Biochemist: Which surface does this antibody Fv cover on the HECT domain of the Drosophila E3 ubiquitin ligase Hyd?

Target: FNDESSEGPDKLLKFKKWFWSIVEKMNIMERQDLVYFWTGSPALPASEEGFQPLPSVTIRPADDSHLPTANTCISRLYIPLYSSKSILRSKMLMAIKSKNFGFV

Starting Fv: VH: EVQLVQSGAEVKKPGASVKVSCKASGYSIDLFATHWVRQAPGQGLEWIGYIYLFFGRTTYRRKFQGRVTMTADTSTSTVYMELSSLRSEDTAVYYCARLVVLFSLDLEKDYWGQGTLVTVSS VL: DVQVTQSPSSLSASVGDRVTITCRSSQSLSDGDGLNGLSWYLHKPGKAPQLLIYEASNRASGVPDRFSGSGSGTDFTLTISSLQPEDFATYYCQQDLQLPFTFGQGTKVEIK

This is the structural model for those sequences.
Amino acid sequence: FNDESSEGPDKLLKFKKWFWSIVEKMNIMERQDLVYFWTGSPALPASEEGFQPLPSVTIRPADDSHLPTANTCISRLYIPLYSSKSILRSKMLMAIKSKNFGFV
Amino acid sequence: EVQLVQSGAEVKKPGASVKVSCKASGYSIDLFATHWVRQAPGQGLEWIGYIYLFFGRTTYRRKFQGRVTMTADTSTSTVYMELSSLRSEDTAVYYCARLVVLFSLDLEKDYWGQGTLVTVSS
Amino acid sequence: DVQVTQSPSSLSASVGDRVTITCRSSQSLSDGDGLNGLSWYLHKPGKAPQLLIYEASNRASGVPDRFSGSGSGTDFTLTISSLQPEDFATYYCQQDLQLPFTFGQGTKVEIK
């Protein structure tokens, strides 16, 4: 995770644990929606020559009012440092179901 | 507790294939990439490639392209690396690992298998 | 491919010494956000490698504070402030900014 939030490492580690706990409980359709939102690819990656960018995450400053966004060109997910796990869960599910791509 | 346990040492002849297993516990191999790294005798570490099931991505270093195949069985939580057309220079200890990489989704700690010695000799 | 080269290839030191190892990359390892894709590993014979430093300067979980990383761009340094008996090992830098990941040739730290 790239941390643009300026929060300490303990809060970031807790947030990363929230993130994976939520993803682990996603059903197959939700995981596919997340992968599509994050990378722009709903299926297995194209078998093109060369290397694809590793998927990455940037943690944004705390802001419970904004949805996650993504830059699918580089497979980068941008997530505000939400104040609770339940907010993280609801905002992630809302973003991936609306198919709201990151237009930054 | 995160743990990676690899299959035992193998002795092979040139031209044969070897398939090394890596059983993961304490996390889902669906969600985290598995990397393979080797060290030949008297040499440094060499990255081979990775498999990343969550994103449906598998990537091999160019020198191994066409000879290496990485697969996974999520029901047994096991990743496999198969290397074919073995040569004497493929003699090495092979490691599977969950790495911490730039912008990693990992929790700031790497985990490695214990290593599998593959010996290729006539 | 991005090449990383360590210096020195080996060194001899005593317990309590300050040890410095450098890593030079053929290309900048700085990403667009100013983070550097450079890690340091410790490797002992018969053991798996162990991550010490990630993103040039962050200590991995459980790594003692005598280990520190610094540098940016193409030039990076691992410093061991006071060498301990368990620190005699081979150290590797690795770039992870882009695929394929590449390791330095290693620096063997031996007891004097």
């Amino acid at each position: 995770f790239n941390d643009e939030s300026s929060e300490g490492p303990d809060k970031l580690l807790k947030f990363k644990k929230w993130f994976w706990s939520i993803v682990e409980k996603m059903n197959i359709m939700e995981r596919q929606d997340l992968v599509y939102f994050w990378t722009g690819s709903p299926a297995l990656p194209a078998s093109e020559e060369g290397f694809q960018p590793l998927p990455s995450v940037t943690i944004r400053p705390a802001d419970d009012s904004h949805l996650p966004t993504a830059n699918t060109c580089i497979s980068r997910l941008y997530i505000p440092l939400y104040s609770s796990k339940s907010i993280l869960r609801s905002k992630m599910l809302m973003a991936i179901k609306s198919k709201n791509f990151g237009f930054v | 507790e995160v743990q990676l346990v690899q299959s035992g040492a193998e002795v092979k002849k040139p031209g044969a294939s070897v398939k090394v297993s890596c059983k993961a516990s304490g996390y889902s191999i669906d969600l985290f990439a598995t990397h393979w790294v080797r060290q030949a005798p008297g040499q440094g570490l060499e990255w081979i490639g990775y498999i990343y099931l969550f994103f449906g991505r598998t990537t091999y270093r160019r020198k191994f392209q066409g000879r290496v195949t990485m697969t996974a069985d999520t029901s047994t939580s096991t990743v496999y690396m198969e290397l074919s057309s073995l040569r004497s220079e493929d003699t090495a200890v092979y490691y599977c690992a969950r790495l911490v990489v730039l912008f990693s989704l990992d929790l700031e700690k790497d985990y490695w298998g214990q290593g599998t010695l593959v010996t290729v000799s006539s | 491919d991005v090449q990383v080269t360590q210096s020195p290839s080996s060194l001899s030191a005593s317990v309590g010494d300050r040890v410095t190892i450098t890593c030079r990359s053929s290309q900048s390892l700085s990403d667009g956000d100013g983070l550097n894709g450079l890690s340091w590993y410790l490797h002992k014979p018969g053991k798996a490698p162990q991550l010490l430093i990630y993103e040039a300067s962050n200590r991995a979980s459980g790594v003692p504070d005598r280990f520190s990383g610094s540098g940016s761009g193409t030039d990076f340094t691992l410093t061991i402030s006071s060498l301990q008996p368990e620190d005699f090992a081979t150290y590797y830098c690795q770039q992870d900014l882009q695929l394929p990941f590449t390791f330095g040739q290693g620096t063997k730290v031996e007891i004097k």

Structural biologist: It covers a hydrophobic helical face around Trp20, Val35 and Trp38, the loop carrying Leu54, and strand residues including Val57 and Arg76. Structures and binding effects alike are computed, not measured, and may be mistaken. Numbering is sequential along each chain; binder residues carry VH or VL, and the rest are the target's.

Biochemist: VH Thr58 has no steady contact. Is VH Thr58Ile bad news for binding?

Structural biologist: Neither good nor bad, by prediction, so the start remains the incumbent. Isoleucine meets Ala46, but neighbouring residues lose contacts, perhaps offsetting that.

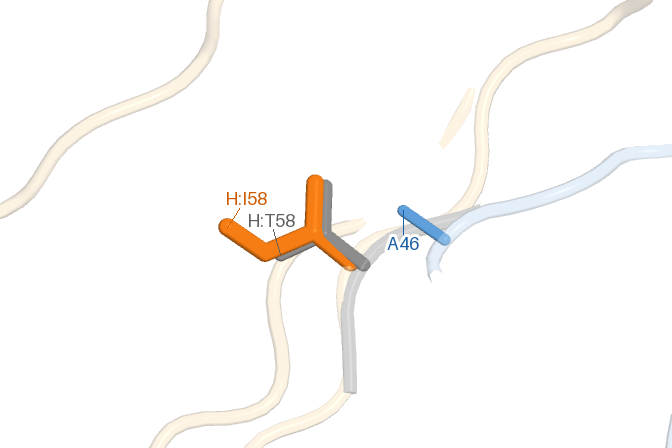
VH Thr58Ile beside Ala46, with the old side chain gray, the new orange and target residues blue. Dashes in these pictures mark polar contacts in a single prediction; the text follows the consensus of the predictions, so the two can differ.

Biochemist: VL Ser30 also lacks a steady partner. How does VL Ser30Thr fare?

Structural biologist: It is predicted to fare better and becomes the incumbent. Threonine finds no partner either, but VL Asp33 gains Tyr78 and VH Tyr52 gains Leu54, suggesting an indirect effect.

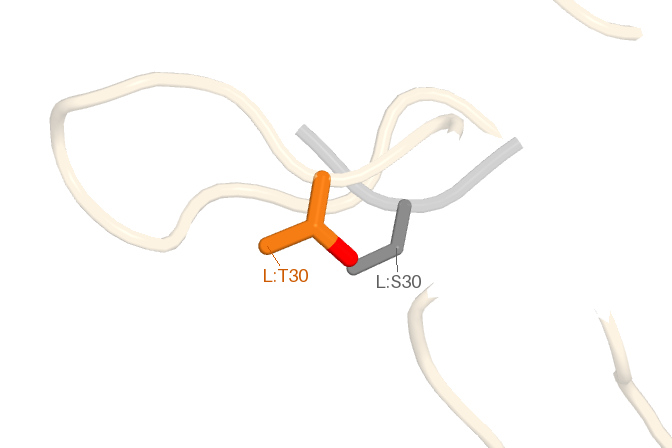
VL Ser30Thr, with no target residue close enough to draw.

Biochemist: VH Glu108 grazes Leu12 and Lys16. Does VH Glu108Phe disrupt association?

Structural biologist: Yes, predicted association suffers. The ring lies against Phe1, Pro9, Leu12, Leu13 and Lys16, but VL packing on Tyr78 and Leu54 is lost, which may matter more.

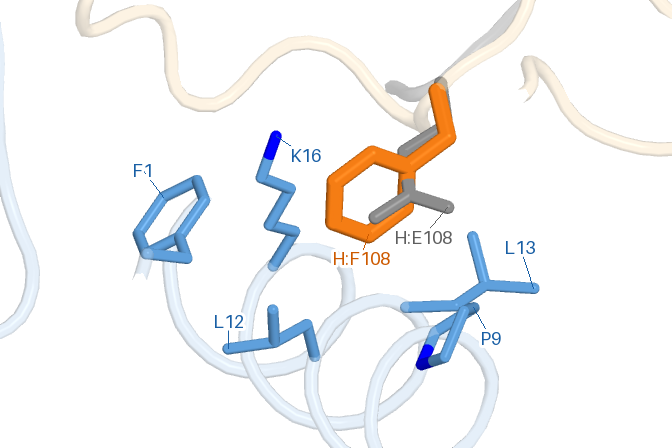
VH Glu108Phe among Phe1, Pro9, Leu12, Leu13 and Lys16.

Biochemist: VH Phe54 contacts Val23, Arg31, Leu34 and Val35, while VH Leu102 brushes Ser56 and Arg76. Does VH Phe54Leu/Leu102Gly cost us anything?

Structural biologist: No, it gains predicted binding, and both edits carry forward. The new leucine settles against Trp20 and Val35; glycine has no steady contact. Leucine may fit the helical face better, or glycine may relax CDR-H3; this variant cannot separate them.

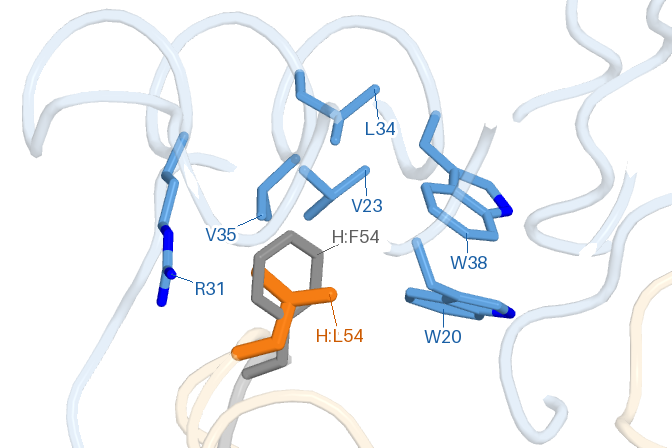
VH Phe54Leu near Trp20, Val23, Arg31 and Val35.

Biochemist: VH Leu31 rests on Trp20 and Glu24. Is VH Leu31Tyr bad news?

Structural biologist: Yes, predicted binding is far worse. Tyrosine adds Val23 and a hydrogen bond to Arg31, but VH Leu105 loses Val57 and its backbone bond to Trp20. The larger ring may unseat CDR-H3.

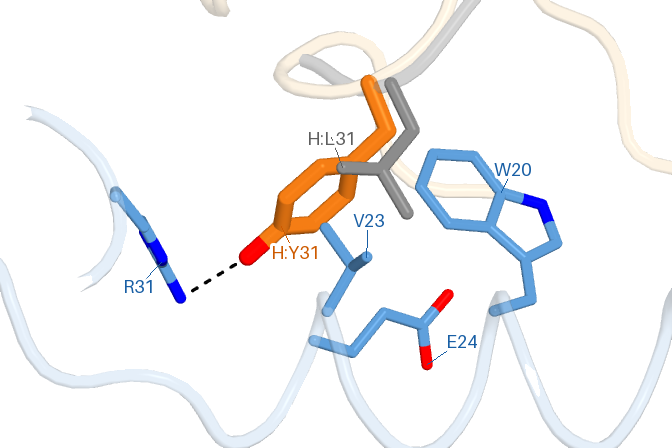
VH Leu31Tyr with Trp20, Val23, Glu24 and Arg31.

Biochemist: The VH Ser104 backbone hydrogen-bonds to Lys16, and VL Leu35 skims Arg76. How does VH Ser104Ile/VL Leu35Asn fare?

Structural biologist: About equally in the model, so neither stays. Isoleucine reaches Trp20 and Val57, while asparagine still skims Arg76. Lost packing elsewhere, on Glu24 and Val35, may cancel the hydrophobic gain.

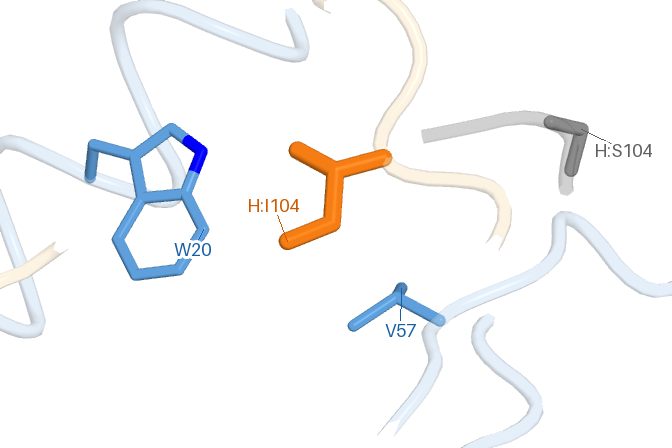
VH Ser104Ile near Trp20 and Val57, with the old binder overlaid on the new pose.

Biochemist: In this incumbent, VH Thr58 contacts Ala46. Does VH Thr58Ile disrupt association here?

Structural biologist: No, predicted association improves slightly, and it is kept. Isoleucine only grazes Ser47, but VH Phe103 gains a backbone hydrogen bond with Val57. The edit's effect apparently depends on its background.

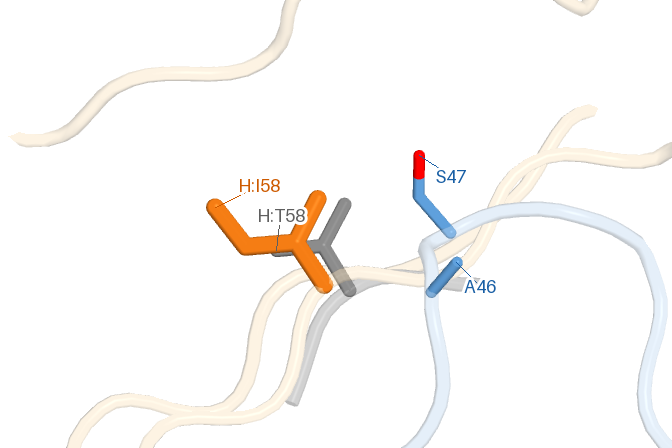
VH Thr58Ile beside Ala46 and Ser47.

Biochemist: VL Thr30 has no steady contact. Does reverting with VL Thr30Ser cost anything?

Structural biologist: Predicted binding holds, and threonine stays. The pose shifts, with serine also unengaged. The contacts don't explain why threonine's earlier advantage disappears.

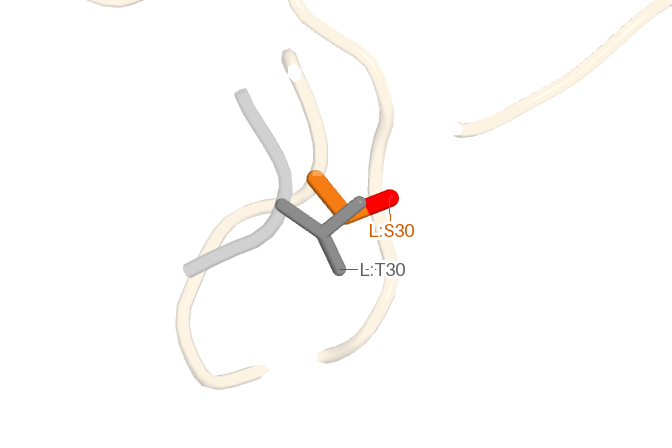
VL Thr30Ser, with no target residue near enough to show.

Biochemist: VH Phe103 lies on Ser56 and pairs backbones with Val57. Is VH Phe103Asp bad news?

Structural biologist: Yes, expected binding falls. Aspartate contacts Val57 and hydrogen-bonds to Thr58, but the backbone pairing goes. Partly burying a charge may cost more than the new bonds repay.

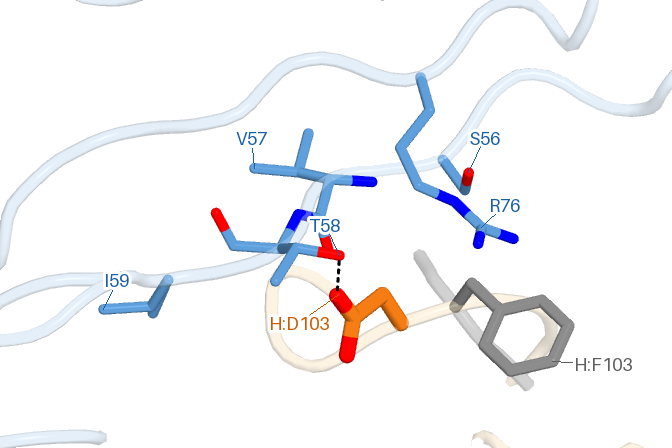
VH Phe103Asp alongside Ser56, Val57 and Thr58.

Biochemist: VH Phe55 nestles among Val35, Trp38, Thr39 and Pro55; VL Asp33 salt-bridges Arg76 and hydrogen-bonds to Tyr78. How does VH Phe55Leu/VL Asp33Tyr fare?

Structural biologist: Far worse, by prediction. Leucine keeps only Trp38 and Pro55; tyrosine retains both partners but cannot form the salt bridge. An underfilled hydrophobic patch, the missing charge, or both could be responsible.

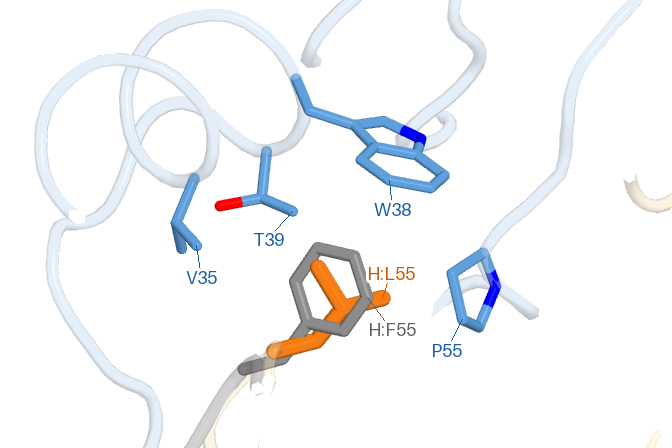
VH Phe55Leu among Val35, Trp38, Thr39 and Pro55.

Biochemist: VH Glu108 now salt-bridges Lys16. Does VH Glu108Trp disrupt association?

Structural biologist: No, modelled association is about unchanged, and glutamate stays. Tryptophan leans on Pro9 instead, so that salt bridge seems replaceable.

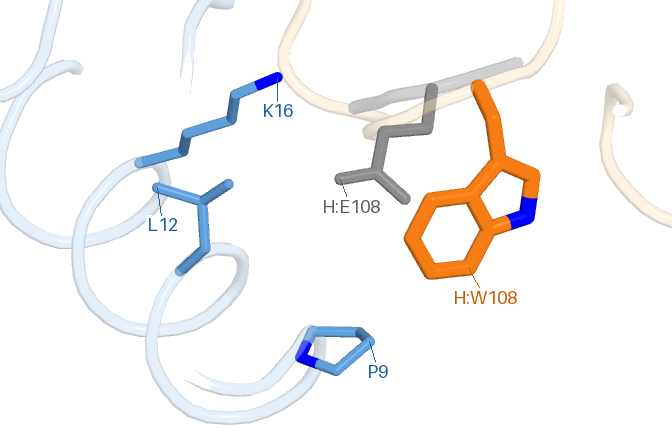
VH Glu108Trp near Pro9, Leu12 and Lys16.

Biochemist: VL Leu99 lightly touches Gly50, Phe51 and Gln52. Does VL Leu99Phe cost us binding?

Structural biologist: No cost is predicted, nor a gain worth keeping. The ring reaches Leu54 as VH Tyr50 and VH Val101 lose it, probably just trading hydrophobic partners.

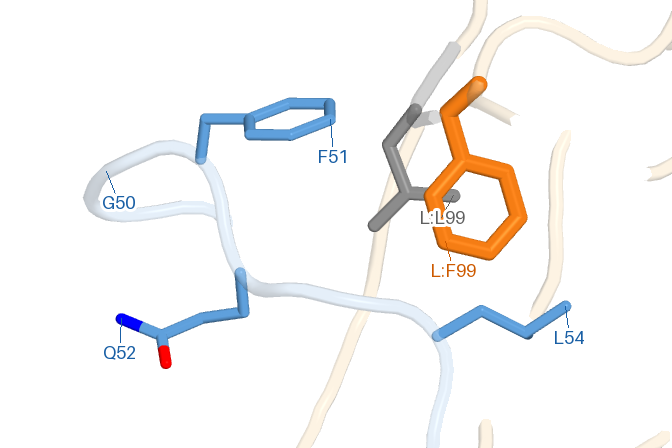
VL Leu99Phe with Gly50, Phe51, Gln52 and Leu54.

Biochemist: VH Ile58 grazes Ser47. Is VH Ile58His bad news?

Structural biologist: Neither good nor bad in the prediction, so isoleucine remains. Histidine hydrogen-bonds to Glu48, while backbone bonds to Glu49 and Val57 disappear elsewhere, possibly balancing it.

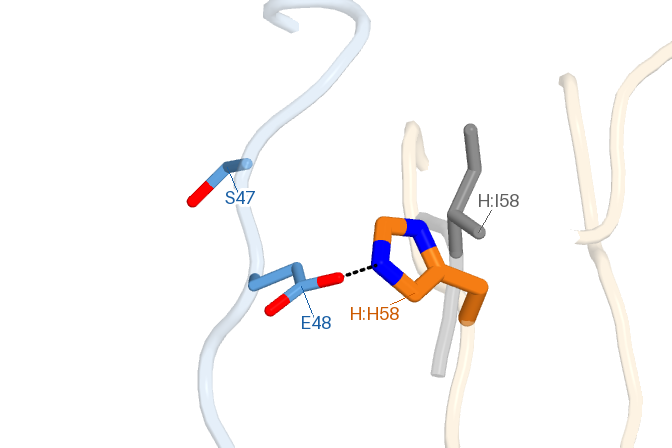
VH Ile58His beside Ser47 and Glu48.

Biochemist: VH Tyr50 rests against Leu54, and VL Glu55 has no steady partner. How does VH Tyr50Phe/VL Glu55His fare?

Structural biologist: It is predicted to fare worse. The pose shifts, phenylalanine loses Leu54, and histidine just reaches Phe1. The tyrosine hydroxyl may help position its ring, but either edit could be responsible.

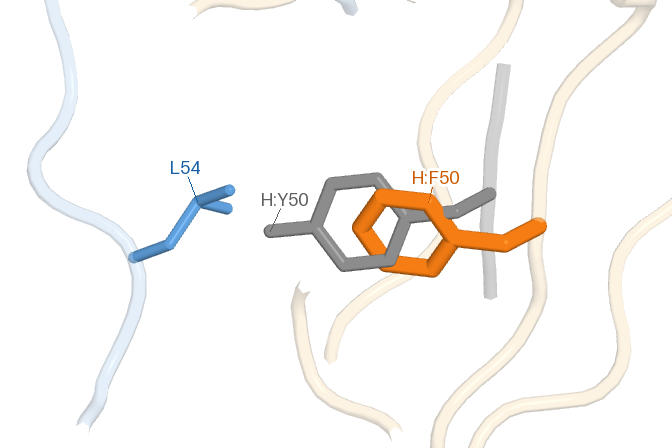
VH Tyr50Phe near Leu54.

Biochemist: The VH Asp106 backbone hydrogen-bonds to Lys16. Does VH Asp106Gly disrupt association?

Structural biologist: No, computed association is much the same, and the incumbent stands. Glycine brushes Phe1 in a shifted pose, so the lost bond appears dispensable.

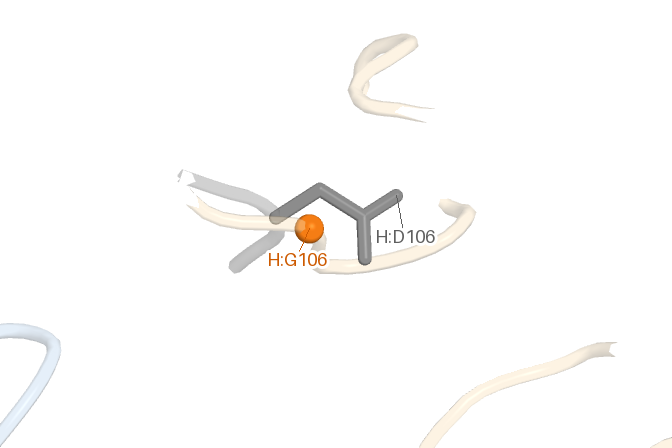
VH Asp106Gly, with no target residue within drawing distance.

Biochemist: VH Phe32 contacts Trp20, while VH Phe103 holds Ser56 and Val57. Does VH Phe32Met/Phe103Leu cost anything?

Structural biologist: Yes, predicted binding drops. Methionine keeps Trp20; leucine touches Trp20, Trp38, Pro55 and Ser56, without the Val57 backbone bond. Losing either aromatic ring might disturb the fit.

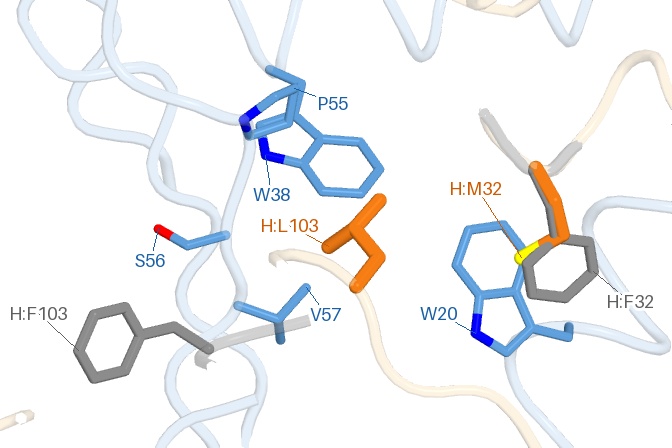
VH Phe32Met/Phe103Leu near Trp20, Trp38 and Ser56, with the old binder overlaid on the new pose.

Biochemist: VH Leu54 sits against Trp20 and Val35. Is the reversion VH Leu54Phe bad news?

Structural biologist: Yes, a large loss is predicted. Phenylalanine contacts Val23, Arg31 and Val35 but misses Trp20, as do VH Leu31 and VH Phe32 in the shifted pose. This isolates leucine's value here, probably in organizing the packing around Trp20.

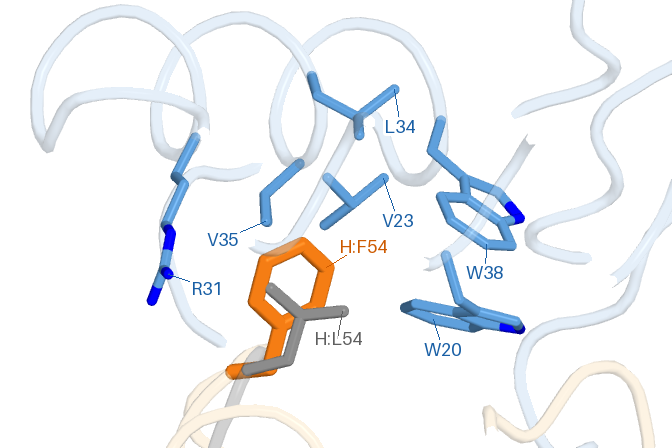
VH Leu54Phe with Trp20, Val23, Arg31 and Val35.

Biochemist: VH Ser28 skims Glu24. Replacing it along with that same leucine, how does VH Ser28Asn/Leu54Trp fare?

Structural biologist: Slightly worse, by prediction. Asparagine grazes Arg31; tryptophan keeps Trp20 and Val35, adding Val23, Arg31, Leu34 and Trp38. Retaining Trp20 may matter more than size, though the paired edit clouds this.

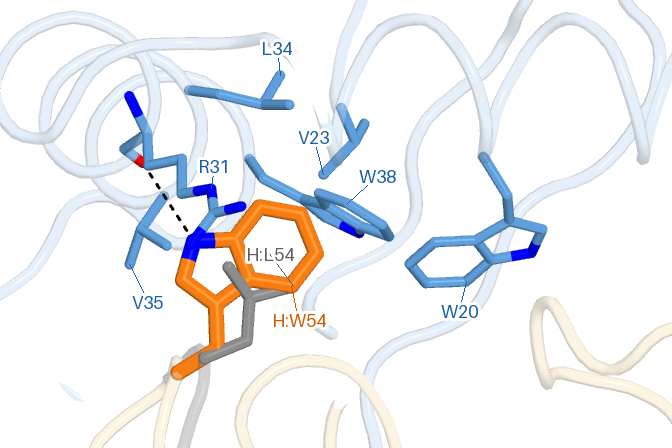
VH Leu54Trp among Trp20, Arg31, Val35 and Trp38.

Biochemist: VH Ile58 brushes Ser47, and VH Phe103 engages Ser56 and Val57. Does VH Ile58Gln/Phe103Gln disrupt association?

Structural biologist: No, predicted association holds, and the incumbent stays. VH Gln58 meets Ala46; VH Gln103 hydrogen-bonds to Ser56 and contacts Arg76. A neutral polar group seems tolerable beside these strands, at least in this pairing.

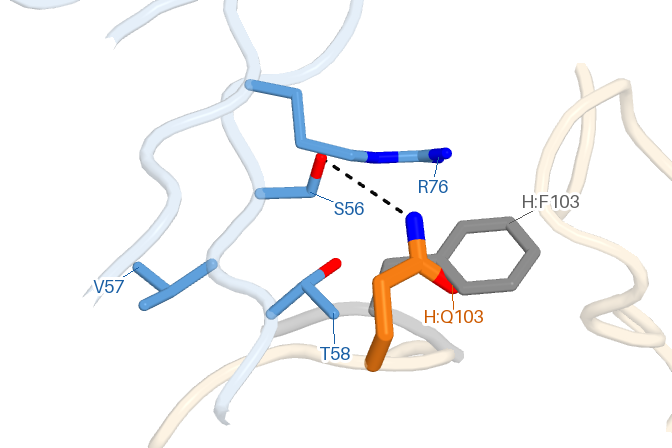
VH Phe103Gln alongside Ser56, Val57, Thr58 and Arg76.

Biochemist: Which design is best overall?

Structural biologist: The one with VH Phe54Leu/Thr58Ile/Leu102Gly and VL Ser30Thr. It is predicted to bind far better than the start, with moderate confidence in the modelled interface.

Its sequence: VH: EVQLVQSGAEVKKPGASVKVSCKASGYSIDLFATHWVRQAPGQGLEWIGYIYLLFGRITYRRKFQGRVTMTADTSTSTVYMELSSLRSEDTAVYYCARLVVGFSLDLEKDYWGQGTLVTVSS VL: DVQVTQSPSSLSASVGDRVTITCRSSQSLTDGDGLNGLSWYLHKPGKAPQLLIYEASNRASGVPDRFSGSGSGTDFTLTISSLQPEDFATYYCQQDLQLPFTFGQGTKVEIK

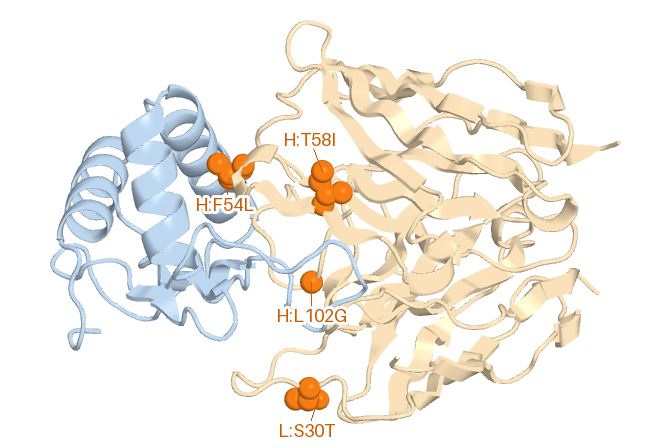
The final complex, with the target pale blue, the binder pale orange and side chains that differ from the start as orange spheres.

Biochemist: What does this target want from a binder?

Structural biologist: The predictions favor hydrophobic packing around Trp20 from VH Leu31, VH Phe32, VH Leu105 and, with the clearest support, VH Leu54. They favor an uncharged residue at VH 103, where phenylalanine allows backbone pairing with Val57. On the evidence of paired edits only, they also favor keeping aromatic VH Phe55 against Val35 and Trp38, VH Tyr50 against Leu54, and acidic VL Asp33 opposite Arg76.

VH 58, VH 106 and VL 99 look more tolerant. The predictions argue against tyrosine at VH 31, phenylalanine at VH 54 or VH 108, and aspartate at VH 103. Extra contacts at one position seem a poor bargain when they loosen the packing elsewhere, especially around Trp20.